# Shaping a nanobody interface for 3-ketoacyl-ACP reductase

The target, 3-ketoacyl-ACP reductase: MRLEGKTAIVTGGASGFGEGIVRKFLAEGAEVMIADLNGEKAAALAEELGCYACAVDVSDWGSVQGMALAADKTFGVADILVNNAGVTHLPQAMEDVTEEDFDRVIAVNCKSIYLMARALVPGMKERGSGAILNMASTAGVSPRPKLNWYNASKGWVNTATRTMAVELAPEGIRVNALNPVAGETPLLKSFMGEDTPEMRAKFLSTIPIGRFSTPEDMGNAACYLCSDEAGMVTGVCMEVDGGRCI

The starting nanobody, numbered sequentially rather than by an antibody scheme: QVQLVESGGGLVQAGGSLRLSCAASGNTDGIVLAGWYRQTPGSQRELVATIVRFNWNPAGNTNYVDSVKGRFTISGDNAKNTVYLQMSSLKPEDTAVYYCNLVQENEYSPKGYDYWGQGTQVTVSS

Modelled complex:
């Protein structure tokens, strides 16, 4: 088992790509805490899978601190942190995005990485080991119109990944990112605006492999990057995109 | 400053139930985590249960050590600043001093500010 004896916190782990990562990590022998804003959904999934859950608002320091302390008391300093929680605004002209939606996107997609690092990196440094995975997007690499501020937030995540990796490598901590293409997840409708066969075909036409990504695709990629097999891999923002960004 | 007073301990026969209470007083703003721990003589204090608190929905916020899952329930009452441990199907190995822990938000440290009660004895006879 590739993650035997590892402990992991997965934010946004109750659905979508996060759920796929949780399932893969458990199948590979990790202990996992599902950290999600939807505490009921996280608890239900944790009961099904035989793991831990914690409700958390990743944009709020007190909430993050409480979750991190609960994790520490449950299984000690986490070996793996997956920053997967994310949101988007609806497709629209950049100037029509409300300040409220803009602030929410930045707080959940960007500030959360800062808050989670503030809570968890000190323990990883003291131990001299750790792996952090940040979920970005092809939107941060090869952006499309109408999602300007979401795209920008994911570009931020890719740069944050590289700068965290540079700083933390001497501390024995690796930091990488995934850039998934549109996936079969609850968030897909938010990117398309409307979930219609025509809109799905439009998104699919840009993916050379010819299918949307899946939670299982992200689980497989996350498992490698967070495993000891990836010991020379840090600062990598890896496309899991079926060729979308070539 | 937060002060904690545990109550509800005592002697109970195996298979019985007890409800522990932990009343918090003082400045309880910004409590982010509560927990129950237990300790037997000559051993380190061990975790029993935690409940995470944050500004909105506490659902999905509890975790338990394996030896008490399905038998113990941690809960809280924000209006009374009180944390509870409902213990059922008690076993002699549950005999210990039970301690309440609250952790208050700390802007400058990931560890938070810990507060501990003085403990309440639970004795489970066979």
């Amino acid at each position: 088992m590739r993650l035997e004896g590892k402990t992991a916190i997965v934010t946004g782990g109750a659905s979508g790509f996060g759920e796929g990562i949780v399932r893969k990590f458990l199948a590979e022998g990790a202990e996992v805490m599902i950290a999600d804003l939807n505490g009921e959904k996280a608890a239900a999934l944790a009961e099904e899978l035989g793991c831990y859950a914690c409700a958390v608002d990743v944009s709020d320091w007190g909430s993050v601190q409480g979750m991190a302390l609960a994790a520490d008391k449950t299984f000690g300093v986490a070996d793996i942190l997956v920053n997967n929680a994310g949101v988007t605004h609806l497709p629209q002209a950049m100037e029509d995005v409300t300040e409220e939606d803009f602030d929410r996107v930045i707080a959940v997609n960007c500030k959360s990485i800062y808050l989670m690092a503030r809570a968890l990196v000190p323990g990883m440094k003291e131990r001299g080991s750790g792996a952090i995975l940040n979920m970005a997007s092809t939107a941060g690499v090869s952006p499309r119109p109408k999602l300007n501020w979401y795209n920008a937030s994911k570009g931020w995540v890719n740069t944050a990944t590289r700068t965290m990796a540079v700083e933390l490598a001497p501390e024995g901590i690796r930091v990488n990112a995934l850039n998934p293409v549109a996936g079969e997840t609850p968030l897909l409708k938010s990117f398309m605006g409307e979930d219609t066969p025509e809109m799905r075909a439009k998104f699919l036409s840009t993916i050379p492999i010819g299918r949307f990504s899946t939670p299982e695709d992200m689980g497989n990629a996350a498992c490698y990057l967070c495993s000891d097999e990836a010991g020379m891999v840090t600062g990598v923002c890896m496309e899991v995109d079926g060729g979308r960004c070539i | 400053q937060v002060q904690l007073v545990e109550s509800g301990g005592g002697l109970v026969q195996a298979g019985g139930s007890l409800r522990l209470s932990c009343a918090a007083s003082g400045n309880t703003d910004g409590i982010v985590l509560a927990g129950w721990y237990r300790q037997t003589p000559g051993s380190q204090r061990e975790l029993v249960a935690t409940i995470v608190r944050f500004n909105w929905n506490p659902a999905g916020n509890t975790n338990y050590v394996d030896s008490v899952k399905g038998r113990f329930t941690i809960s809280g009452d924000n209006a009374k600043n009180t944390v509870y441990l409902q213990m059922s199907s008690l076993k002699p190995e549950d005999t210990a001093v039970y301690y309440c822990n609250l952790v208050q938000e700390n802007e400058y440290s990931p560890k938070g500010y810990d507060y501990w009660g003085q403990g309440t004895q639970v004795t489970v006879s066979s």

All structures, and all verdicts on whether a change strengthened, weakened or preserved binding, were computed rather than measured.

## The loops around target Gly62 and Ala55

V32S+A59Y+E107I was likely a large setback, by prediction. In the starting binder, Val32 of CDR1 lay against target Gly62 and Gly66, Ala59 of CDR2 grazed target Glu40 and Ala55, and Glu107 of CDR3 held target Arg118 through a salt bridge and a backbone hydrogen bond. The mutant could not be placed reliably, so its contacts were unknown. Isoleucine cannot form a salt bridge, and serine offers little nonpolar surface, but no single change could be blamed. The starting design remained the current lead.

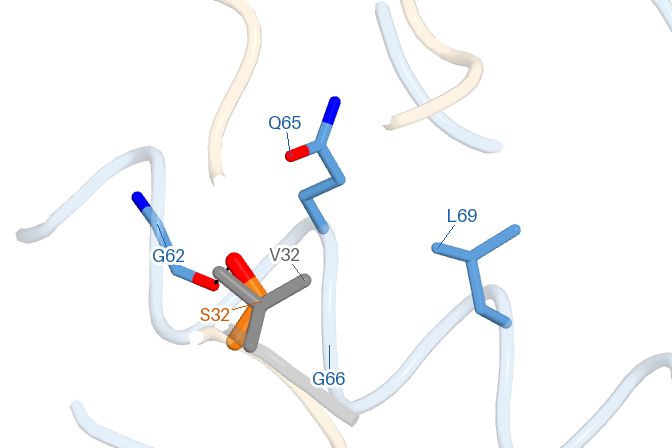
V32S beside target Gly62, Gln65, Gly66 and Leu69, with the old side chain in gray, the new one in orange and target residues in blue. The close-ups each come from a single predicted structure, whose polar contacts are dashed; the description keeps to bonds found in a majority of the models.

The binder bearing L33Y+F54S+E105D was predicted to stick far worse than the current lead. Binder Leu33 had rested on target Leu69, Ala70 and Lys73, binder Phe54 on target Ala55 and Ser63, and binder Glu105 on target Trp61 and Gly62. No trustworthy complex emerged. Tyrosine may have crowded the target helix, while the shorter serine and aspartate may have left gaps.

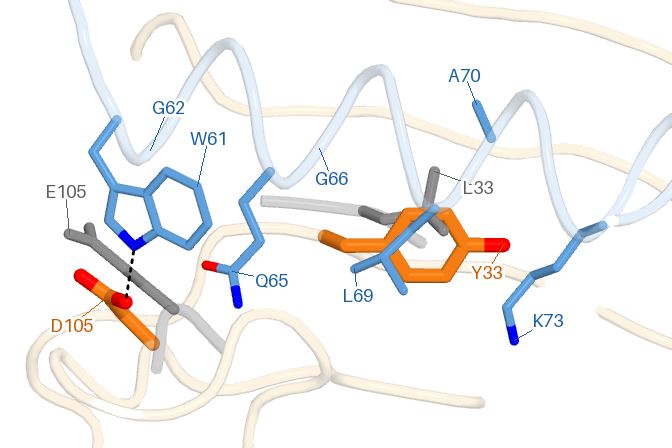
L33Y and E105D along the target helix bearing Trp61, Gly62, Leu69 and Lys73.

For F54M+W56L+V103F, computed affinity fell far below that of the current lead. Alongside Phe54, the binder's Trp56 had covered target Leu37 and Asp57, while its Val103 in CDR3 met target Leu69. The mutant's position was uncertain. It gave up the broad, rigid faces of two CDR2 rings and added bulk in CDR3, and either could have spoiled the fit.

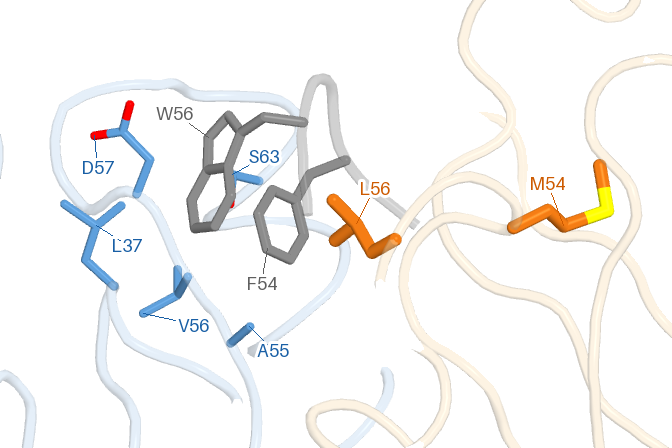
F54M and W56L near target Leu37, Ala55, Asp57 and Ser63, with the mutant laid onto the earlier design's pose.

V32I+N55S was likely a wash in the models and was not kept. Binder Ile32 preserved valine's contacts with target Gly62 and Gly66 and also reached Gln65. Glycines leave a shallow patch on a helix, which a compact nonpolar side chain can cover, and this patch apparently had room for one more carbon. At binder position 55, neither asparagine nor serine engaged the target consistently.

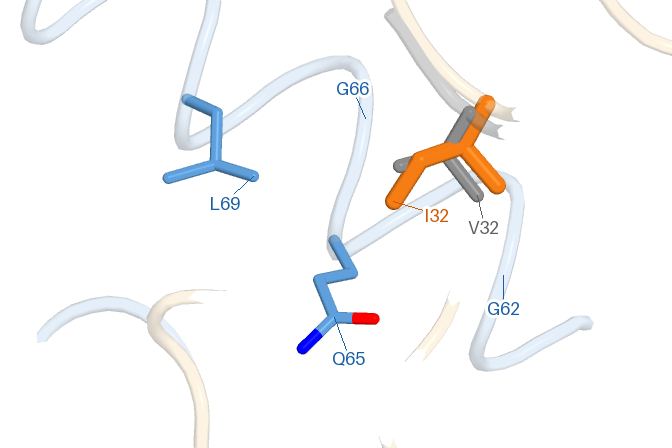
V32I facing target Gly62, Gln65, Gly66 and Leu69.

The binder carrying V32I+F54Y+N57D was expected to hold about as well as the current lead, which stayed in place. Its Ile32 again reached target Gln65. Its Tyr54 only brushed target Ser63, where phenylalanine had pressed against both Ala55 and Ser63, and its residue 57 traded a glancing contact with target Ala55 for one with Glu40. Keeping an aromatic ring at position 54 seemed tolerable, even with looser packing.

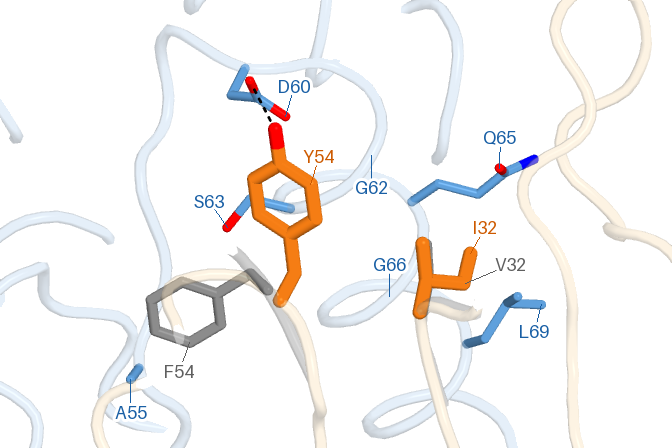
V32I and F54Y near target Ala55, Gly62, Ser63, Gln65 and Gly66.

## CDR3 and target Gln65

With A59H+N106W+K111T, predicted affinity dropped sharply from that of the current lead. The backbone of binder Asn106 had formed hydrogen bonds with target Trp61 and Gln65. Binder Lys111 had only skimmed target Gln65 and Leu69, and binder Ala59 was just as lightly engaged. The modelling settled on no dependable arrangement. Backbone bonds can survive a change of side chain, but a ring at position 59 or 106 might have pushed its loop out of place.

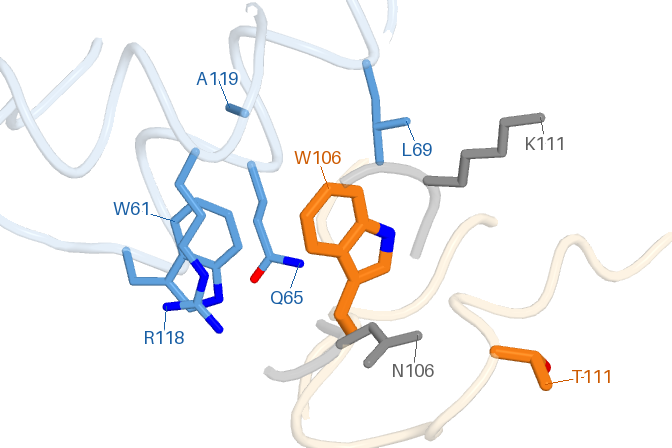
N106W and K111T near target Trp61, Gln65, Leu69 and Arg118.

E105S+N106L was predicted to make little difference and was set aside. Binder Ser105 formed a hydrogen bond with target Gln65, replacing glutamate's packing against Trp61 and Gly62. Binder Leu106 lost the backbone bonds to target Trp61 and Gln65 and kept only faint contact with them. The new bond may have offset those losses; in this pairing, at least, neither original side chain appeared essential.

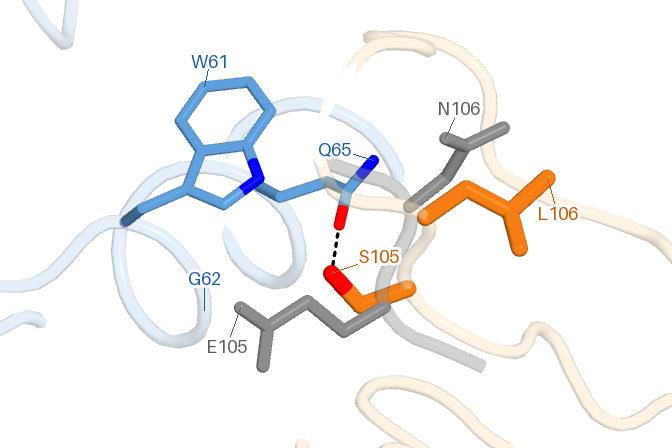
E105S and N106L beside target Trp61, Gly62 and Gln65.

## The helix face at target Leu69

The binder bearing L33Y+V103W+E105I was modelled as sticking far less well than the current lead. Its Leu33 and Val103 had both leaned on target Leu69, and its Glu105 on target Trp61 and Gly62. No reliable new contacts could be read. Two large rings converging on the same leucine could plausibly have held the surfaces apart, though the change at position 105 may also have contributed.

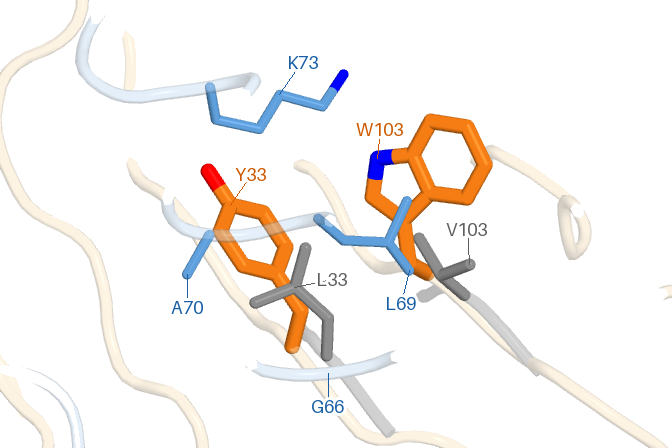
L33Y and V103W near target Gly66, Leu69, Ala70 and Lys73.

Computed affinity for V32I+L33W was diminished versus the current lead. The binder's Val32 and Leu33 had together spanned the target helix from Gly62 to Lys73, whereas the mutant found no convincing position. Because V32I had been tolerated in two other mutants, tryptophan was the likelier cause. That reading fitted both tyrosine mutants at position 33 and suggested limited room there.

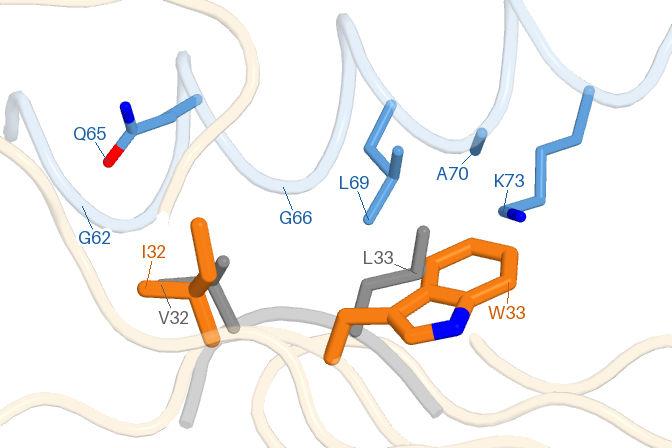
V32I and L33W along target Gly62, Gly66, Leu69, Ala70 and Lys73.

## The rim and neighboring loops

D29S+P58E was likely an improvement, according to the predictions, and became the current lead. Neither binder position, 29 in CDR1 or 58 in CDR2, made lasting contact with the target before or after. Elsewhere, binder Glu105 lost its contact with target Gly62, and binder Asn106 lost its backbone bond to target Trp61. The contacts did not explain the gain. Replacing proline frees a backbone and might have let CDR2 settle differently, but the two changes were never separated.

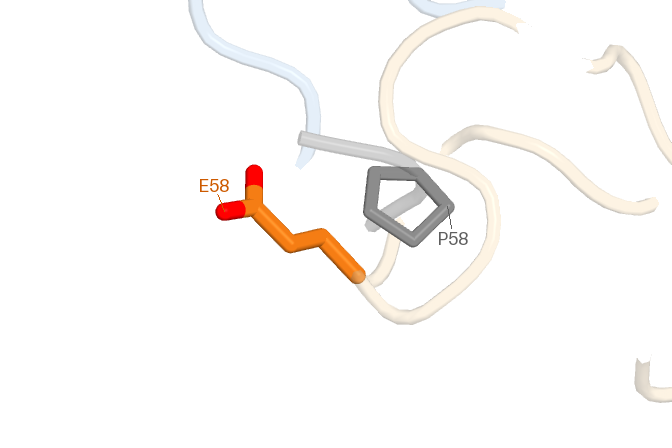
P58E in the binder, with no target residue near enough to be drawn.

The binder with T50S+N55T added was predicted to stick far worse than the current lead. Its Thr50 had lightly touched target Ala70 and Lys73, contacts that serine did not keep. Its Thr55 settled against target Ala55, where asparagine had had no regular partner, while its Phe54 lost contact with that same alanine. The new contact may therefore have come at the expense of a more useful one.

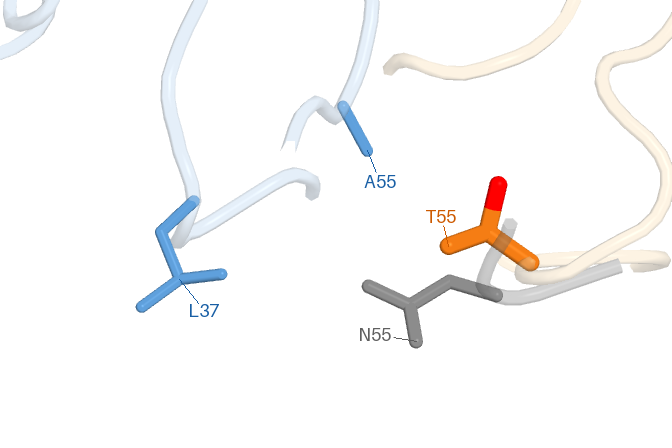
N55T beside target Leu37 and Ala55.

For E105P+G112A, modelled affinity declined from that of the current lead. Binder residue 105 moved from target Trp61 to Gln65, and binder residue 112 shifted its slight contact from target Gln65 to Leu69. The effects spread beyond CDR3: binder Val52 gained target Gly66, but binder Val32 lost target Gly62, binder Phe54 lost target Leu37, and framework Tyr37 lost its hydrogen bond to target Lys73. Adding proline and removing glycine both restrict a backbone, which may have changed how the whole nanobody sat.

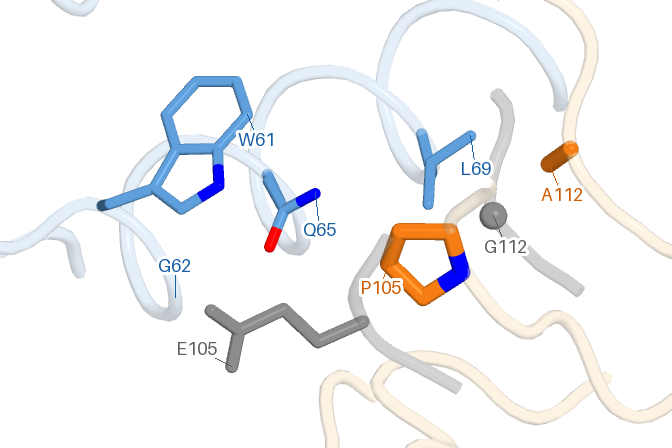
E105P and G112A near target Trp61, Gly62, Gln65 and Leu69.

A59L+P110K was a large predicted setback. In the current lead, binder Ala59 nestled against target Glu40, while binder Pro110 lay on target Ala119 and Pro122 and bonded through its backbone to Gln65. The mutant gave no credible complex. Lysine would replace a compact, loop-shaping ring with a flexible charged chain at a nonpolar spot. Leucine might also have been too large at position 59, as tyrosine and histidine might have been, though none was tried alone.

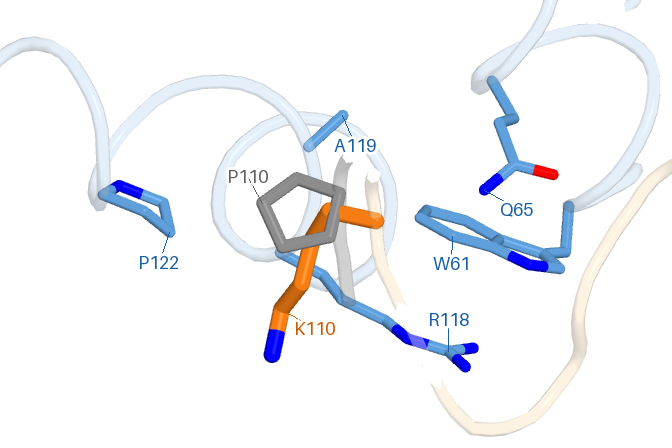
P110K near target Gln65, Arg118, Ala119 and Pro122.

## From target Leu37 and Cys54 across to Glu126

The binder bearing T50S+V52L+N55V was expected to hold far more weakly than the current lead. Its Val52 had sat against Cys54 on a target strand, its Thr50 had grazed target Ala70 and Lys73, and its Asn55 had lacked a steady partner. Where the mutant would sit was unclear. Leucine may have crowded the strand, but T50S with a beta-branched residue at position 55 had already fared badly without it.

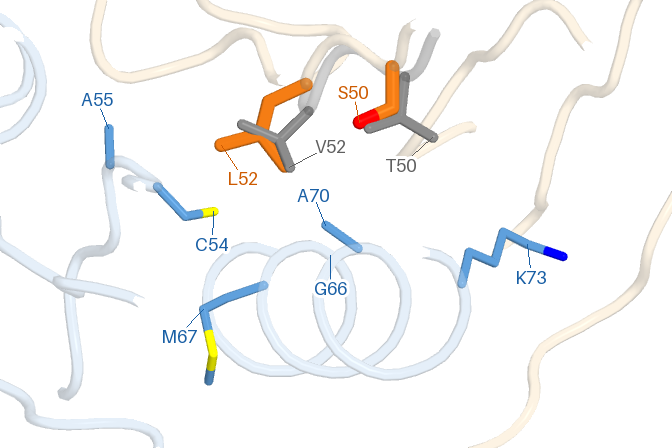
V52L and T50S near target Cys54, Ala55, Ala70 and Lys73.

With L33I+N55R+K111R, predicted affinity improved, and this mutant became the current lead. Binder Ile33 kept leucine's contacts with target Leu69, Ala70 and Lys73. Binder Arg55, unlike asparagine, lay against target Leu37 and formed a hydrogen bond with its backbone. Binder Arg111 exchanged lysine's faint contacts with target Gln65 and Leu69 for salt bridges with Asp72 and Glu126.

Arginine's long side chain ends in a broad, charged group that can donate hydrogen bonds in several directions, which suits both an exposed backbone carbonyl and a pair of acids. The new polar contacts were a plausible source of the gain, although no mutant isolated any of the three changes.

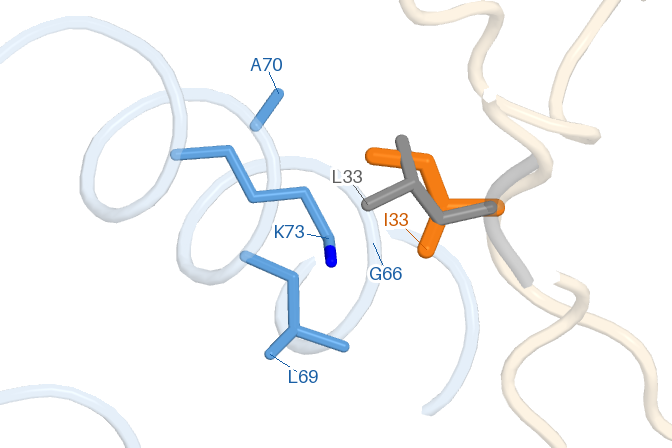
L33I against target Gly66, Leu69, Ala70 and Lys73.

V32D+R55N was likely a severe setback, as computed. It removed the binder valine covering target Gly62 and Gly66 along with the arginine that reached target Leu37, and the mutant could not be positioned with confidence. Earlier leads had formed a complex with Asn55, so suspicion fell more on Asp32. Burying a charge against glycines, with no opposite charge to meet it, is usually costly.

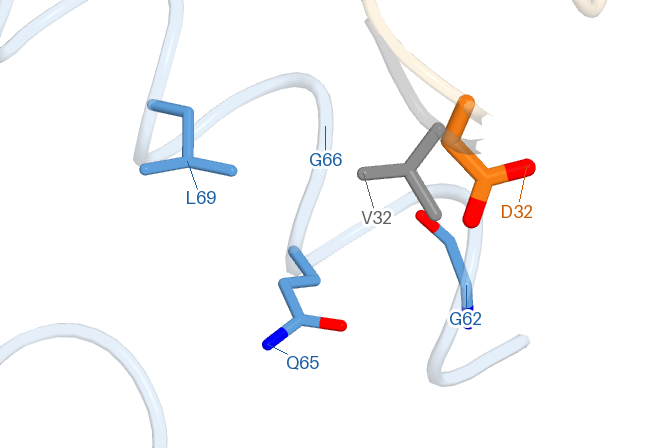
V32D near target Gly62, Gln65, Gly66 and Leu69, with the mutant superimposed on the earlier design's pose.

The binder carrying V32Y+F54L+R111L was predicted to stick far worse than the current lead. By this stage, its Phe54 touched target Leu37, Ala55, Val56, Asp57 and Ser63, its Val32 still covered the target glycines, and its Arg111 paired with target Asp72 and Glu126. The mutant's contacts were unresolved. Leucine could supply neither the flat ring nor the charge, and tyrosine may have been too bulky for the glycine patch, so all three changes were suspects.

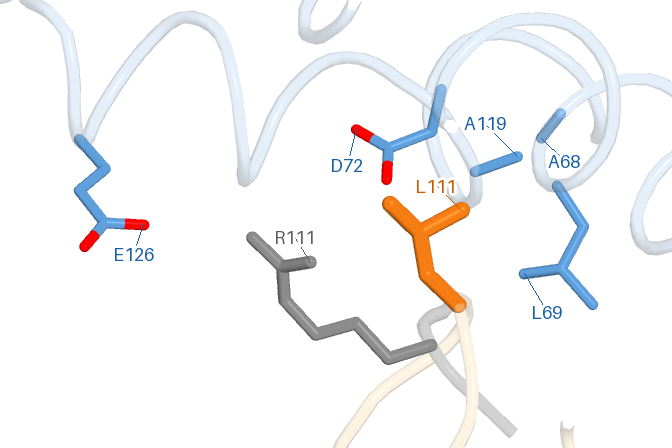
R111L near target Leu69, Asp72, Ala119 and Glu126.

## The whole interface

The best design carried D29S+L33I+N55R+P58E+K111R. It was predicted to bind far better than the starting nanobody, with moderate confidence in its modelled interface.

Its sequence: QVQLVESGGGLVQAGGSLRLSCAASGNTSGIVIAGWYRQTPGSQRELVATIVRFRWNEAGNTNYVDSVKGRFTISGDNAKNTVYLQMSSLKPEDTAVYYCNLVQENEYSPRGYDYWGQGTQVTVSS

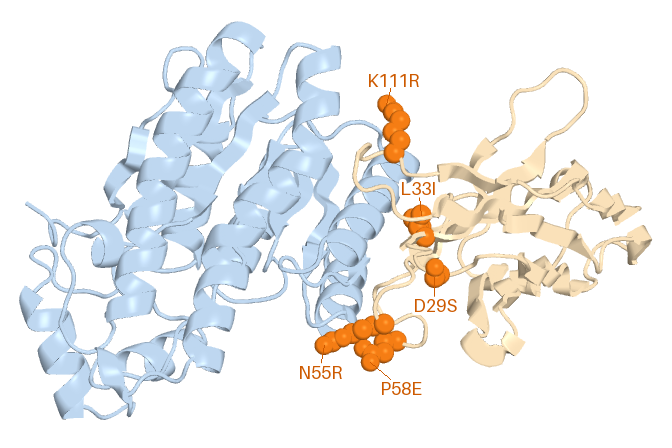
The final complex, with the target in pale blue, the binder in pale orange and the side chains that differ from the start as orange spheres.

Along the target helix, the predictions favored compact aliphatic side chains: valine or isoleucine at binder position 32 over target Gly62 and Gly66, isoleucine or leucine at 33 against target Leu69, Ala70 and Lys73, and valine at 103 beside target Leu69. Target Lys73 also made hydrogen bonds with binder Tyr37 and Asn101 and rested against binder Leu47 and Thr50.

In CDR2, they favored an aromatic ring at 54, with valine at 52 and a small alanine at 59 retained. Nearby, binder Gly60 and Asn63 bonded to the backbone of the target strand from Ala53 to Ala55. In CDR3, the best design kept Pro110 on target Ala119 and Pro122, and a loop shape that offered backbone bonds to target Gln65 and Arg118. Its arginines at 55 and 111 reached the target's Leu37 backbone and its Asp72 and Glu126, respectively. Binder Ser29 and Glu58 were favored as a pair, for reasons the contacts left open.

The predictions disfavored mutants with serine, aspartate or tyrosine at binder position 32, aromatic rings at 33 or 103, no ring at 54, larger residues at 59, serine at 50 with a beta-branched residue at 55, or a proline added to or removed from CDR3. Each of these came with other changes, so they are warnings drawn from combinations. Overall, the models preferred a binder that kept its close nonpolar fit to the helix and extended long, positively charged side chains to polar partners at the edges.